Target, a flavin reductase like domain-containing protein from Eubacteriales: MYNEYASEALQNLQKGAFLSVSNEEMDNTMTISWGSIGFYWGKPMFMVLVRYSRHTYTLLENSQQFSVSIPIDNDLKEALAKCGSLSGKDVNKWEVANITPISANNVNTKLVEECSLHYECKVVARMPLEKDMVSAEVFEKWYNNDNNHVLYYGEILGTYLK

Starting minibinder, 89 residues: SSEEYGYQLFFISKMSKEEVEKAIKKIVKYMRDNKVEEKYVKEVVDLIRAGKVESVVLVDGNAIVLTDDGLIYKYSKDGKELVFKPGDQ

Co-folded model of the target and the binder:
């Protein structure tokens, strides 16, 4: 059931999670702390947001597949900090953050082995955020820098708790 | 690997005192070779010796410093910049 772990996932997402996307050249991961789990277009969805400035944006536009790895009982604050600030085009984040890539089951990317909860998703909708489509408060706090998010709705193909 | 990307990685918090001093020499040389102001070179060394640095990454002329309170600073020829704090996306 797609919502079996949703409460725990969303509760821990605020502390940070790993959004992973791959292509033929690299496996990338970046830190996220925003998202949603819902039911759209007749299927379970995990929605994530990626700013245009992140290398992950370029990768995701091409691969249309991602995973979300969520630490539950393991303190990964240092890894989350590094994956939230460094670019995978400049460094090997897995090495720098001391986290272990393992192959996903349903998508062509990696999971973060040190995390307990994983979602594997394929993108079915993307919604570039336009500045006039958010409240003035949201714009002023999060988007008054011309670096908007794209919202990616990913159909959940697999959910794993270890 | 660091060799393929052209960066150096130092897990300062996991090093012995002797290893930290060797790392400091490499970090200082890199920062100076990349024209980072001496006041910032000194600041980074002081932070490392005070045990306030978890790790340092040297890449593209920058010293990227993760402090033990979860902040990340970039030191370059252009100065010091806070590039990460917890809870930001």
């Amino acid at each position: 059931m797609y919502n079996e772990y949703a409460s725990e996932a969303l509760q821990n997402l605020q502390k940070g999670a790993f959004l992973s996307v791959s292509n033929e050249e690299m496996d990338n991961t970046m830190t996220i702390s925003w998202g949603s789990i819902g039911f759209y277009w007749g299927k379970p969805m995990f929605m994530v947001l990626v700013r245009y400035s992140r290398h992950t944006y370029t990768l995701l536009e091409n691969s249309q597949q991602f995973s979300v790895s969520i630490p539950i009982d393991n303190d990964l604050k240092e890894a989350l900090a590094k994956c939230g600030s460094l670019s995978g085009k400049d460094v090997n984040k897995w090495e720098v953050a001391n986290i272990t890539p393992i192959s996903a089951n349903n998508v062509n990317t990696k999971l973060v082995e040190e995390c307990s909860l994983h979602y594997e998703c394929k993108v079915v909708a993307r919604m570039p955020l336009e500045k006039d489509m958010v409240s003035a408060e949201v714009f002023e706090k999060w988007y008054n820098n011309d670096n908007n998010h794209v919202l990616y709705y990913g159909e959940i193909l697999g959910t794993y708790l270890k | 690997s660091s060799e393929e990307y052209g960066y150096q990685l130092f897990f300062i918090s996991k090093m012995s005192k002797e290893e930290v001093e060797k790392a400091i020499k490499k970090i200082v040389k890199y920062m100076r070779d990349n024209k980072v102001e001496e006041k910032y070179v000194k600041e980074v060394v002081d932070l490392i010796r005070a045990g306030k640095v978890e790790s340092v990454v040297l890449v593209d002329g920058n010293a990227i410093v993760l402090t033990d309170d979860g902040l990340i600073y970039k030191y370059s020829k252009d100065g010091k910049e806070l590039v990460f704090k917890p809870g930001d996306q």

The site ran from a target helix carrying E78, A81, K82, G84 and S85, through the L86 to N92 loop, to helical E95 and V96. Binder strands lay against the first helix, while the binder's loop tyrosines Y5 and Y7 covered the region around target V91. Binder Q89, the last residue, reached a separate patch around target S33 and W34. All structures and binding effects here, however plausible, were computed rather than measured.

## Mutant 1: F11R

The F11R replacement was predicted to enhance affinity over the start. On the binder's first strand, F11 had only grazed target K82, E95, V96 and N98. Arginine donated a hydrogen bond to the backbone of target E95, probably a better use of the position than a loosely held ring. This became the working design.

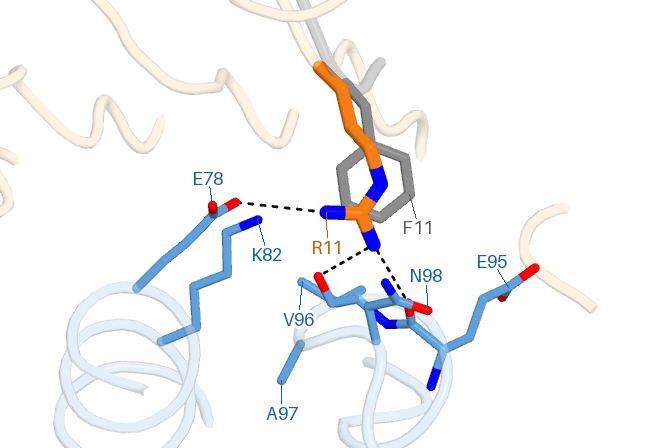
F11R near target K82, E95, V96 and N98, with the old side chain gray, the new one orange and target residues blue. These views use one predicted model apiece and draw its polar contacts as dashes; the text follows the consensus of the predictions, so the two can differ.

## Mutant 2: S1D/Y5F

With S1D/Y5F, the complex was expected to be far less stable than the working design's. Binder S1 had brushed target E95, and Y5 had rested on target D90, V91 and N92. The mutant could not be placed reliably, so contacts could not show whether the added charge or the missing hydroxyl mattered.

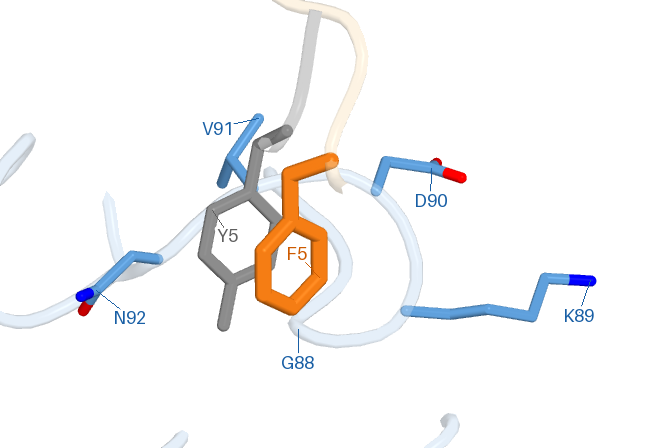
Y5F beside the target loop from G88 to N92.

## Mutant 3: D60K/I64V

For D60K/I64V, the computed verdict on binding was a large improvement. Binder loop residue D60 had sat near target D90, acid against acid, whereas lysine packed against D90 and formed a salt bridge. On the third strand, valine kept isoleucine's contact with target L86. Turning repulsion into attraction was a plausible contribution, though neither replacement was tested alone. Both were carried forward.

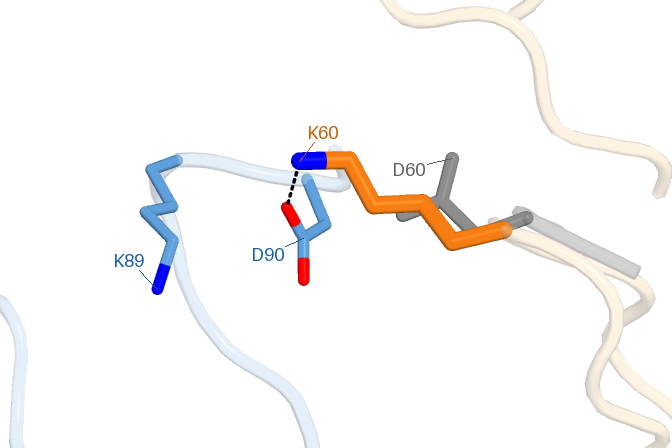
D60K with target K89 and D90.

## Mutant 4: Y5L/V59H/F84M

The Y5L/V59H/F84M form was modelled as gripping the target far less tightly. Binder L5 lost tyrosine's contact with target K89, and H59, on the second strand, gained a hydrogen bond to the backbone of target D90 but left V91. On the fifth strand, F84 had lain against target L80, A81 and G84, while methionine only skimmed S85. The lost packing may have outweighed the new bonding.

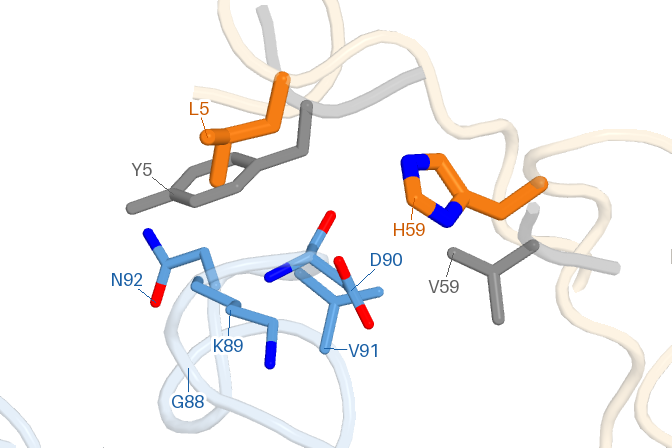
Y5L and V59H around target K89, D90, V91 and N92.

## Mutant 5: E54L/L66F

Against the working design, E54L/L66F was predicted to make a better binder. Leucine at second-strand position 54 still touched target E78 without facing it with a like charge, although a salt bridge to target K82 was given up. On the third strand, L66 had contacted target E78 and K82, and the broader phenylalanine spanned A81, K82 and L86. Binder S55 also gained a hydrogen bond to target E78. Charge relief and wider packing may both have helped, and the pair was kept.

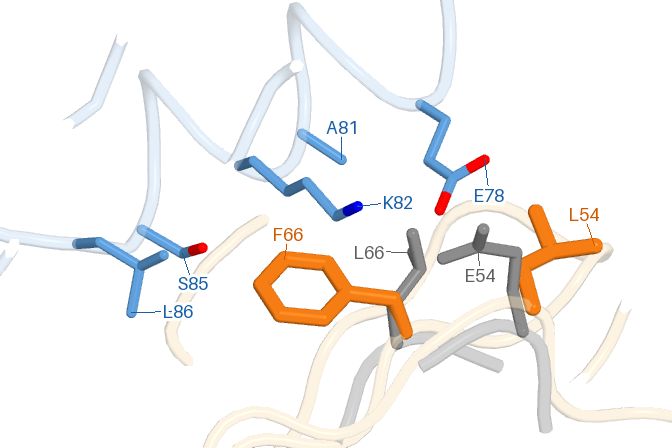
E54L and L66F with target E78, A81, K82 and L86.

## Mutant 6: Y7L

Y7L, compared with the working design, was predicted to reduce affinity sharply. Leucine still sat against target V91 and V96 but could not make tyrosine's hydrogen bond to E95. Binder Y5 also came away from target K89, D90 and V91, suggesting that Y7 both supplied a polar anchor and held its own loop in position.

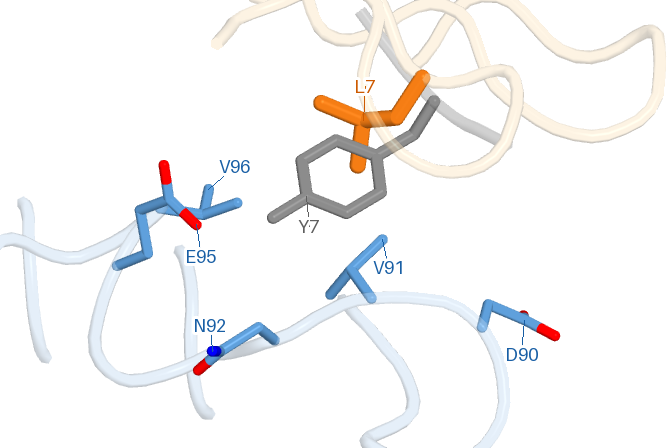
Y7L among target V91, E95 and V96.

## Mutant 7: R11H/V64L/F84M

The R11H/V64L/F84M replacements greatly reduced predicted affinity. Histidine lacked arginine's bond to the backbone of target E95, and leucine, though larger than valine, hardly met target L86. Methionine found no steady partner where binder F84 had covered target T31, A81 and G84. With three positions loosened together, none could be singled out.

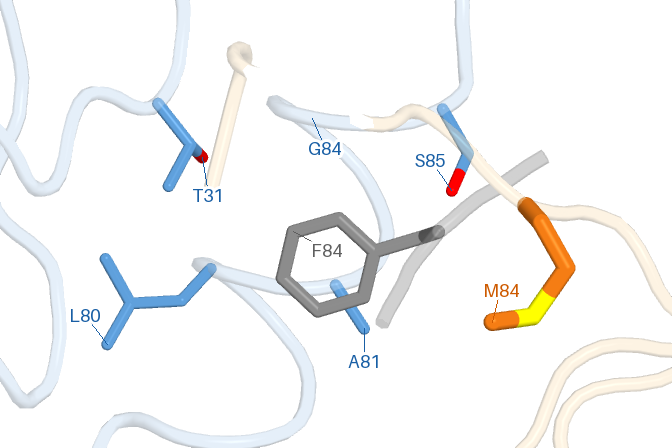
F84M near target T31, A81 and G84.

## Mutant 8: Y7N/F66S/Q89T

Once the binder acquired Y7N/F66S/Q89T, the modelled complex was much less stable. Asparagine traded tyrosine's contacts for a bond to the backbone of target D90, and serine gave up the ring's packing against target A81, K82 and L86. Binder Q89 had hydrogen-bonded to the target backbone at S33, W34 and L49, but the shorter threonine bonded only to S33. Each side chain was probably too small for the job it inherited.

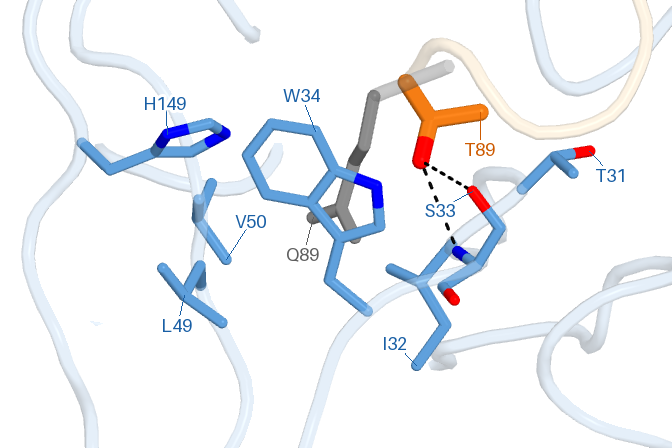
Q89T with target T31, I32, S33, W34 and L49.

## Mutant 9: V59Y/I72A/F84Y

When V59Y/I72A/F84Y was introduced, the prediction was improved binding. Binder Y59 reached target L86 as well as D90, and Y84 added target L80 to the contacts with T31, A81 and G84. On the fourth strand, alanine lost isoleucine's contact with target A81 and only brushed S85. The backbone of binder D68 also gained a hydrogen bond to target K77. Wider aromatic coverage plausibly paid for the smaller residue at 72, and all three joined the working design.

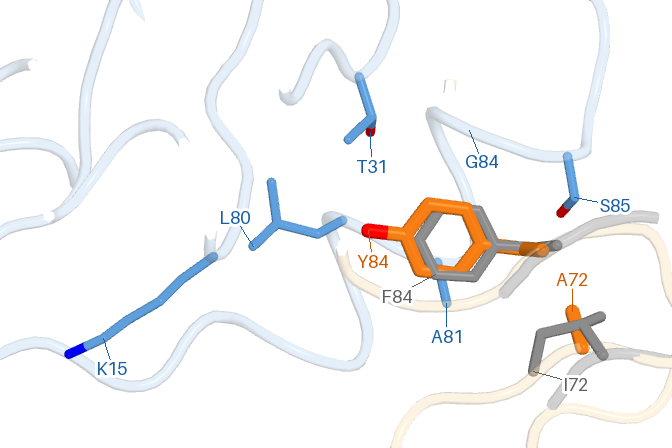
F84Y and I72A beside target T31, L80, A81, G84 and S85.

## Mutant 10: Y7M/Q89W

The Y7M/Q89W form was expected to hold the target less tightly. Methionine kept target V96 but lost V91 and the bond to E95, and binder Y5 again shed contacts. Tryptophan merely skimmed target T31 through W34, making none of glutamine's hydrogen bonds. Bulk apparently could not stand in for well-placed polar groups.

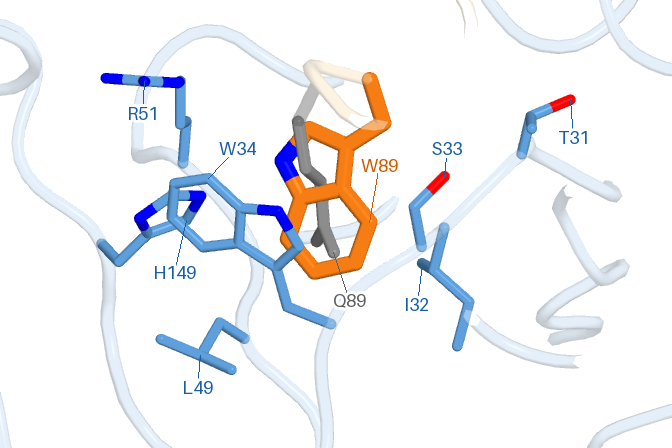
Q89W near target I32, S33, W34, L49 and R51.

## Mutant 11: Y7K/Q89M

Relative to the working design, Y7K/Q89M was predicted to give a poorer binder. Lysine made no lasting contact, even though tyrosine's partner, target E95, was acidic. Methionine lay against target T31, I32 and G84, with its backbone bonded to target H149, but had no amide to replace glutamine's. The new contacts seemed not to cover the losses.

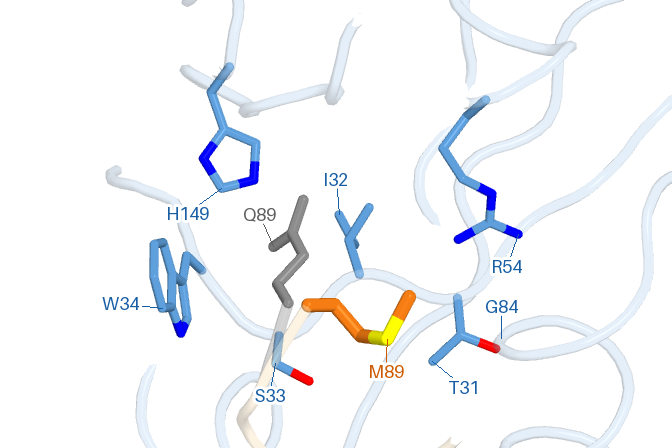
Q89M with target T31, I32, G84 and H149.

## Mutant 12: V36I/Y84F

V36I/Y84F was predicted to roughly preserve affinity, and the working design stayed as it was. Binder loop position 36 made no steady target contact with either side chain. Phenylalanine covered the same target residues as tyrosine, T31, L80, A81 and G84, which suggested that the ring mattered more than its hydroxyl.

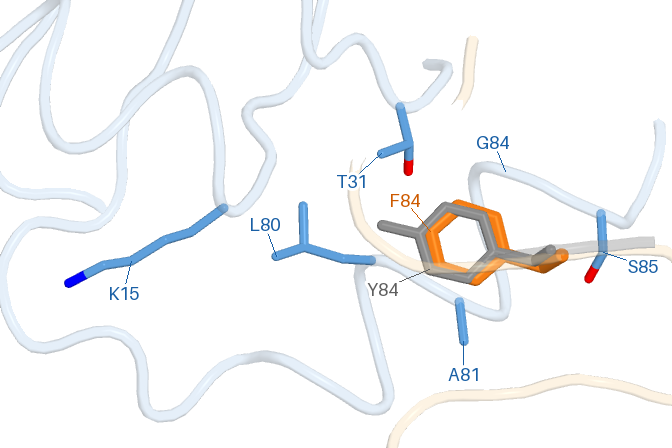
Y84F against target T31, L80, A81 and G84.

## Mutant 13: Y84V/G87L

The Y84V/G87L replacements cut computed affinity heavily. Valine touched target A81 and S85 but no longer reached T31, L80 or G84. In the binder's tail, G87 had made a backbone hydrogen bond to target W34, which leucine only grazed. Either loss could have contributed, as could the vanished bond between binder D68 and target K77.

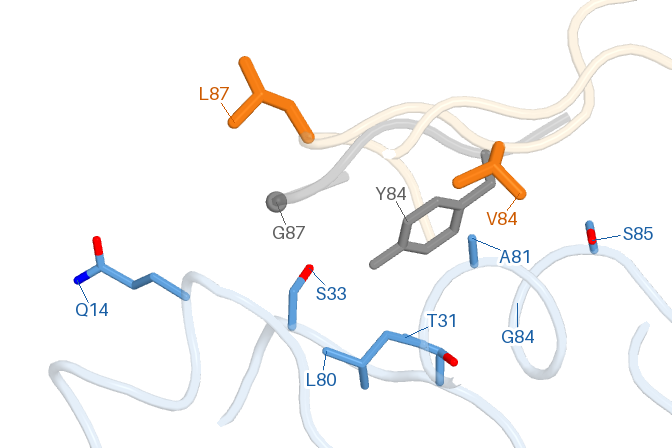
Y84V and G87L near target T31, S33, A81 and S85.

## Mutant 14: Y5R

With Y5R, the complex was expected to be about as stable as before. Tyrosine had stretched along target K89 to N92, whereas arginine made only glancing contact with target D90 and E95. The contacts did not explain why this cost so little, and Y5 may have contributed less than its footprint implied. The working design kept tyrosine.

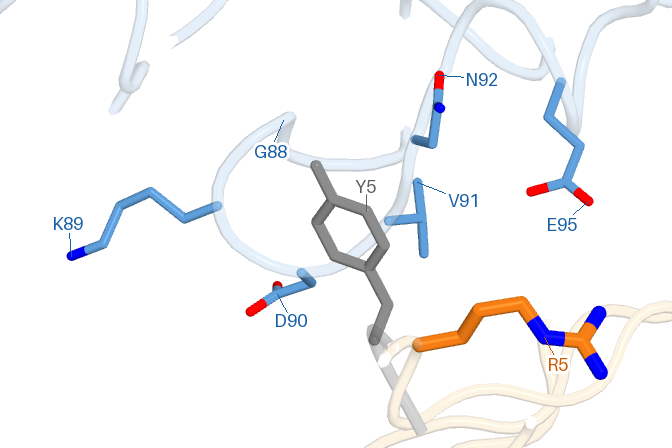
Y5R beside target K89, D90, V91, N92 and E95.

## Mutant 15: Y5K/S55H

For Y5K/S55H, the predicted verdict was impaired binding. Lysine left the target loop and just brushed E95. On the binder's second strand, S55 had hydrogen-bonded to target E78 and K82, and histidine pressed against both but bonded only to E78. Binder L9 also lost target V96, and binder R11 and D68 lost their hydrogen bonds. Since arginine had been tolerated at position 5, suspicion fell on the bulkier residue at 55, but this mutant did not isolate it.

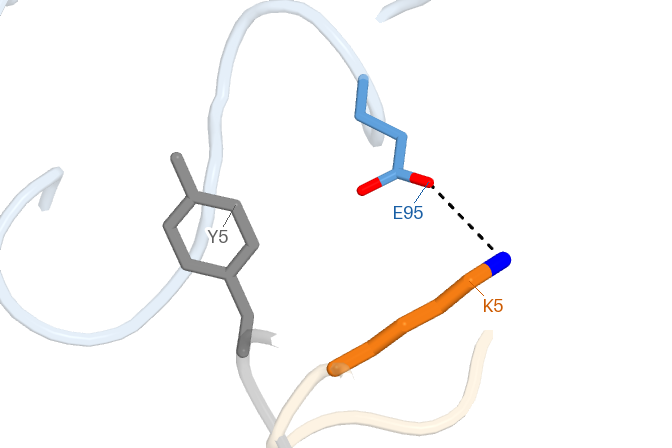
Y5K near target E95, with the old binder laid onto the new pose.

## Mutant 16: L9M/Y84V

The L9M/Y84V form was modelled with a much weaker grip on the target. On the first strand, methionine maintained leucine's contact with target V96. Valine again left target T31, L80 and G84 uncovered, making the missing ring the likelier cause, although a cost from L9M could not be excluded.

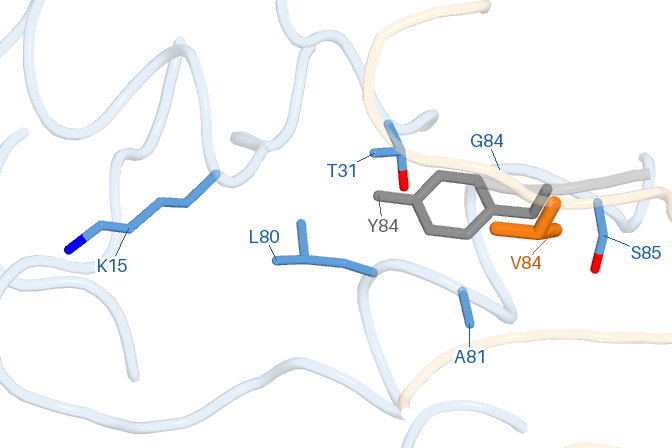
Y84V with target T31, L80, A81, G84 and S85.

## Mutant 17: Y84N

Against the working design, Y84N was predicted to leave a far poorer binder. Asparagine scarcely met target A81, G84 and S85, and a new salt bridge from binder D88 to target R51 did not compensate. This single replacement tied the loss to binder position 84. Having no side chain, target G84 probably left a flat patch on the helix that suited an aromatic ring.

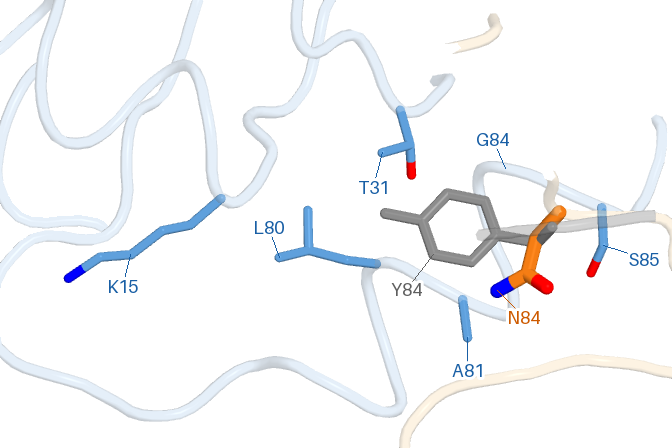
Y84N beside target T31, L80, A81, G84 and S85.

## What the target wanted

The best design overall was mutant 9, carrying F11R/E54L/V59Y/D60K/I64V/L66F/I72A/F84Y. It was predicted to bind far better than the start, with a confidently modelled interface.

Final sequence: SSEEYGYQLFRISKMSKEEVEKAIKKIVKYMRDNKVEEKYVKEVVDLIRAGKVLSVVLYKGNAVVFTDDGLAYKYSKDGKELVYKPGDQ

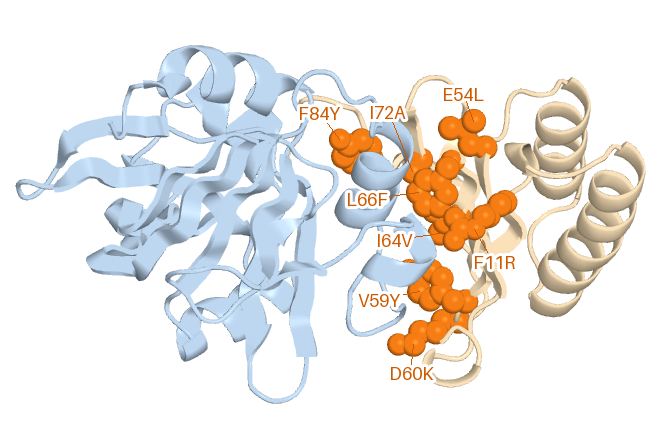
The whole final complex, with the target pale blue, the binder pale orange and side chains that differ from the start as orange spheres.

The predictions most clearly favored two aromatic anchors on the binder: tyrosine or phenylalanine at 84, over target T31, L80, A81 and G84, and tyrosine at 7, combining packing against target V91 and V96 with a hydrogen bond to E95. Arginine at 11, bonding to the backbone of target E95, also helped on its own.

On the less direct evidence of combined replacements, they favored lysine at binder position 60 opposite target D90, uncharged leucine at 54 beside target E78, and rings at 59 and 66 with valine at 64 around target L86. They also supported keeping a small hydrogen-bonding serine at 55 and a glutamine at 89 long enough to reach the target backbone at S33, W34 and L49.

The things to avoid were acids facing target D90 or E78, nonaromatic side chains at binder positions 7 and 84, and bulk added at the expense of hydrogen bonds. Binder position 5 tolerated arginine, but no mutant that changed it improved predicted binding.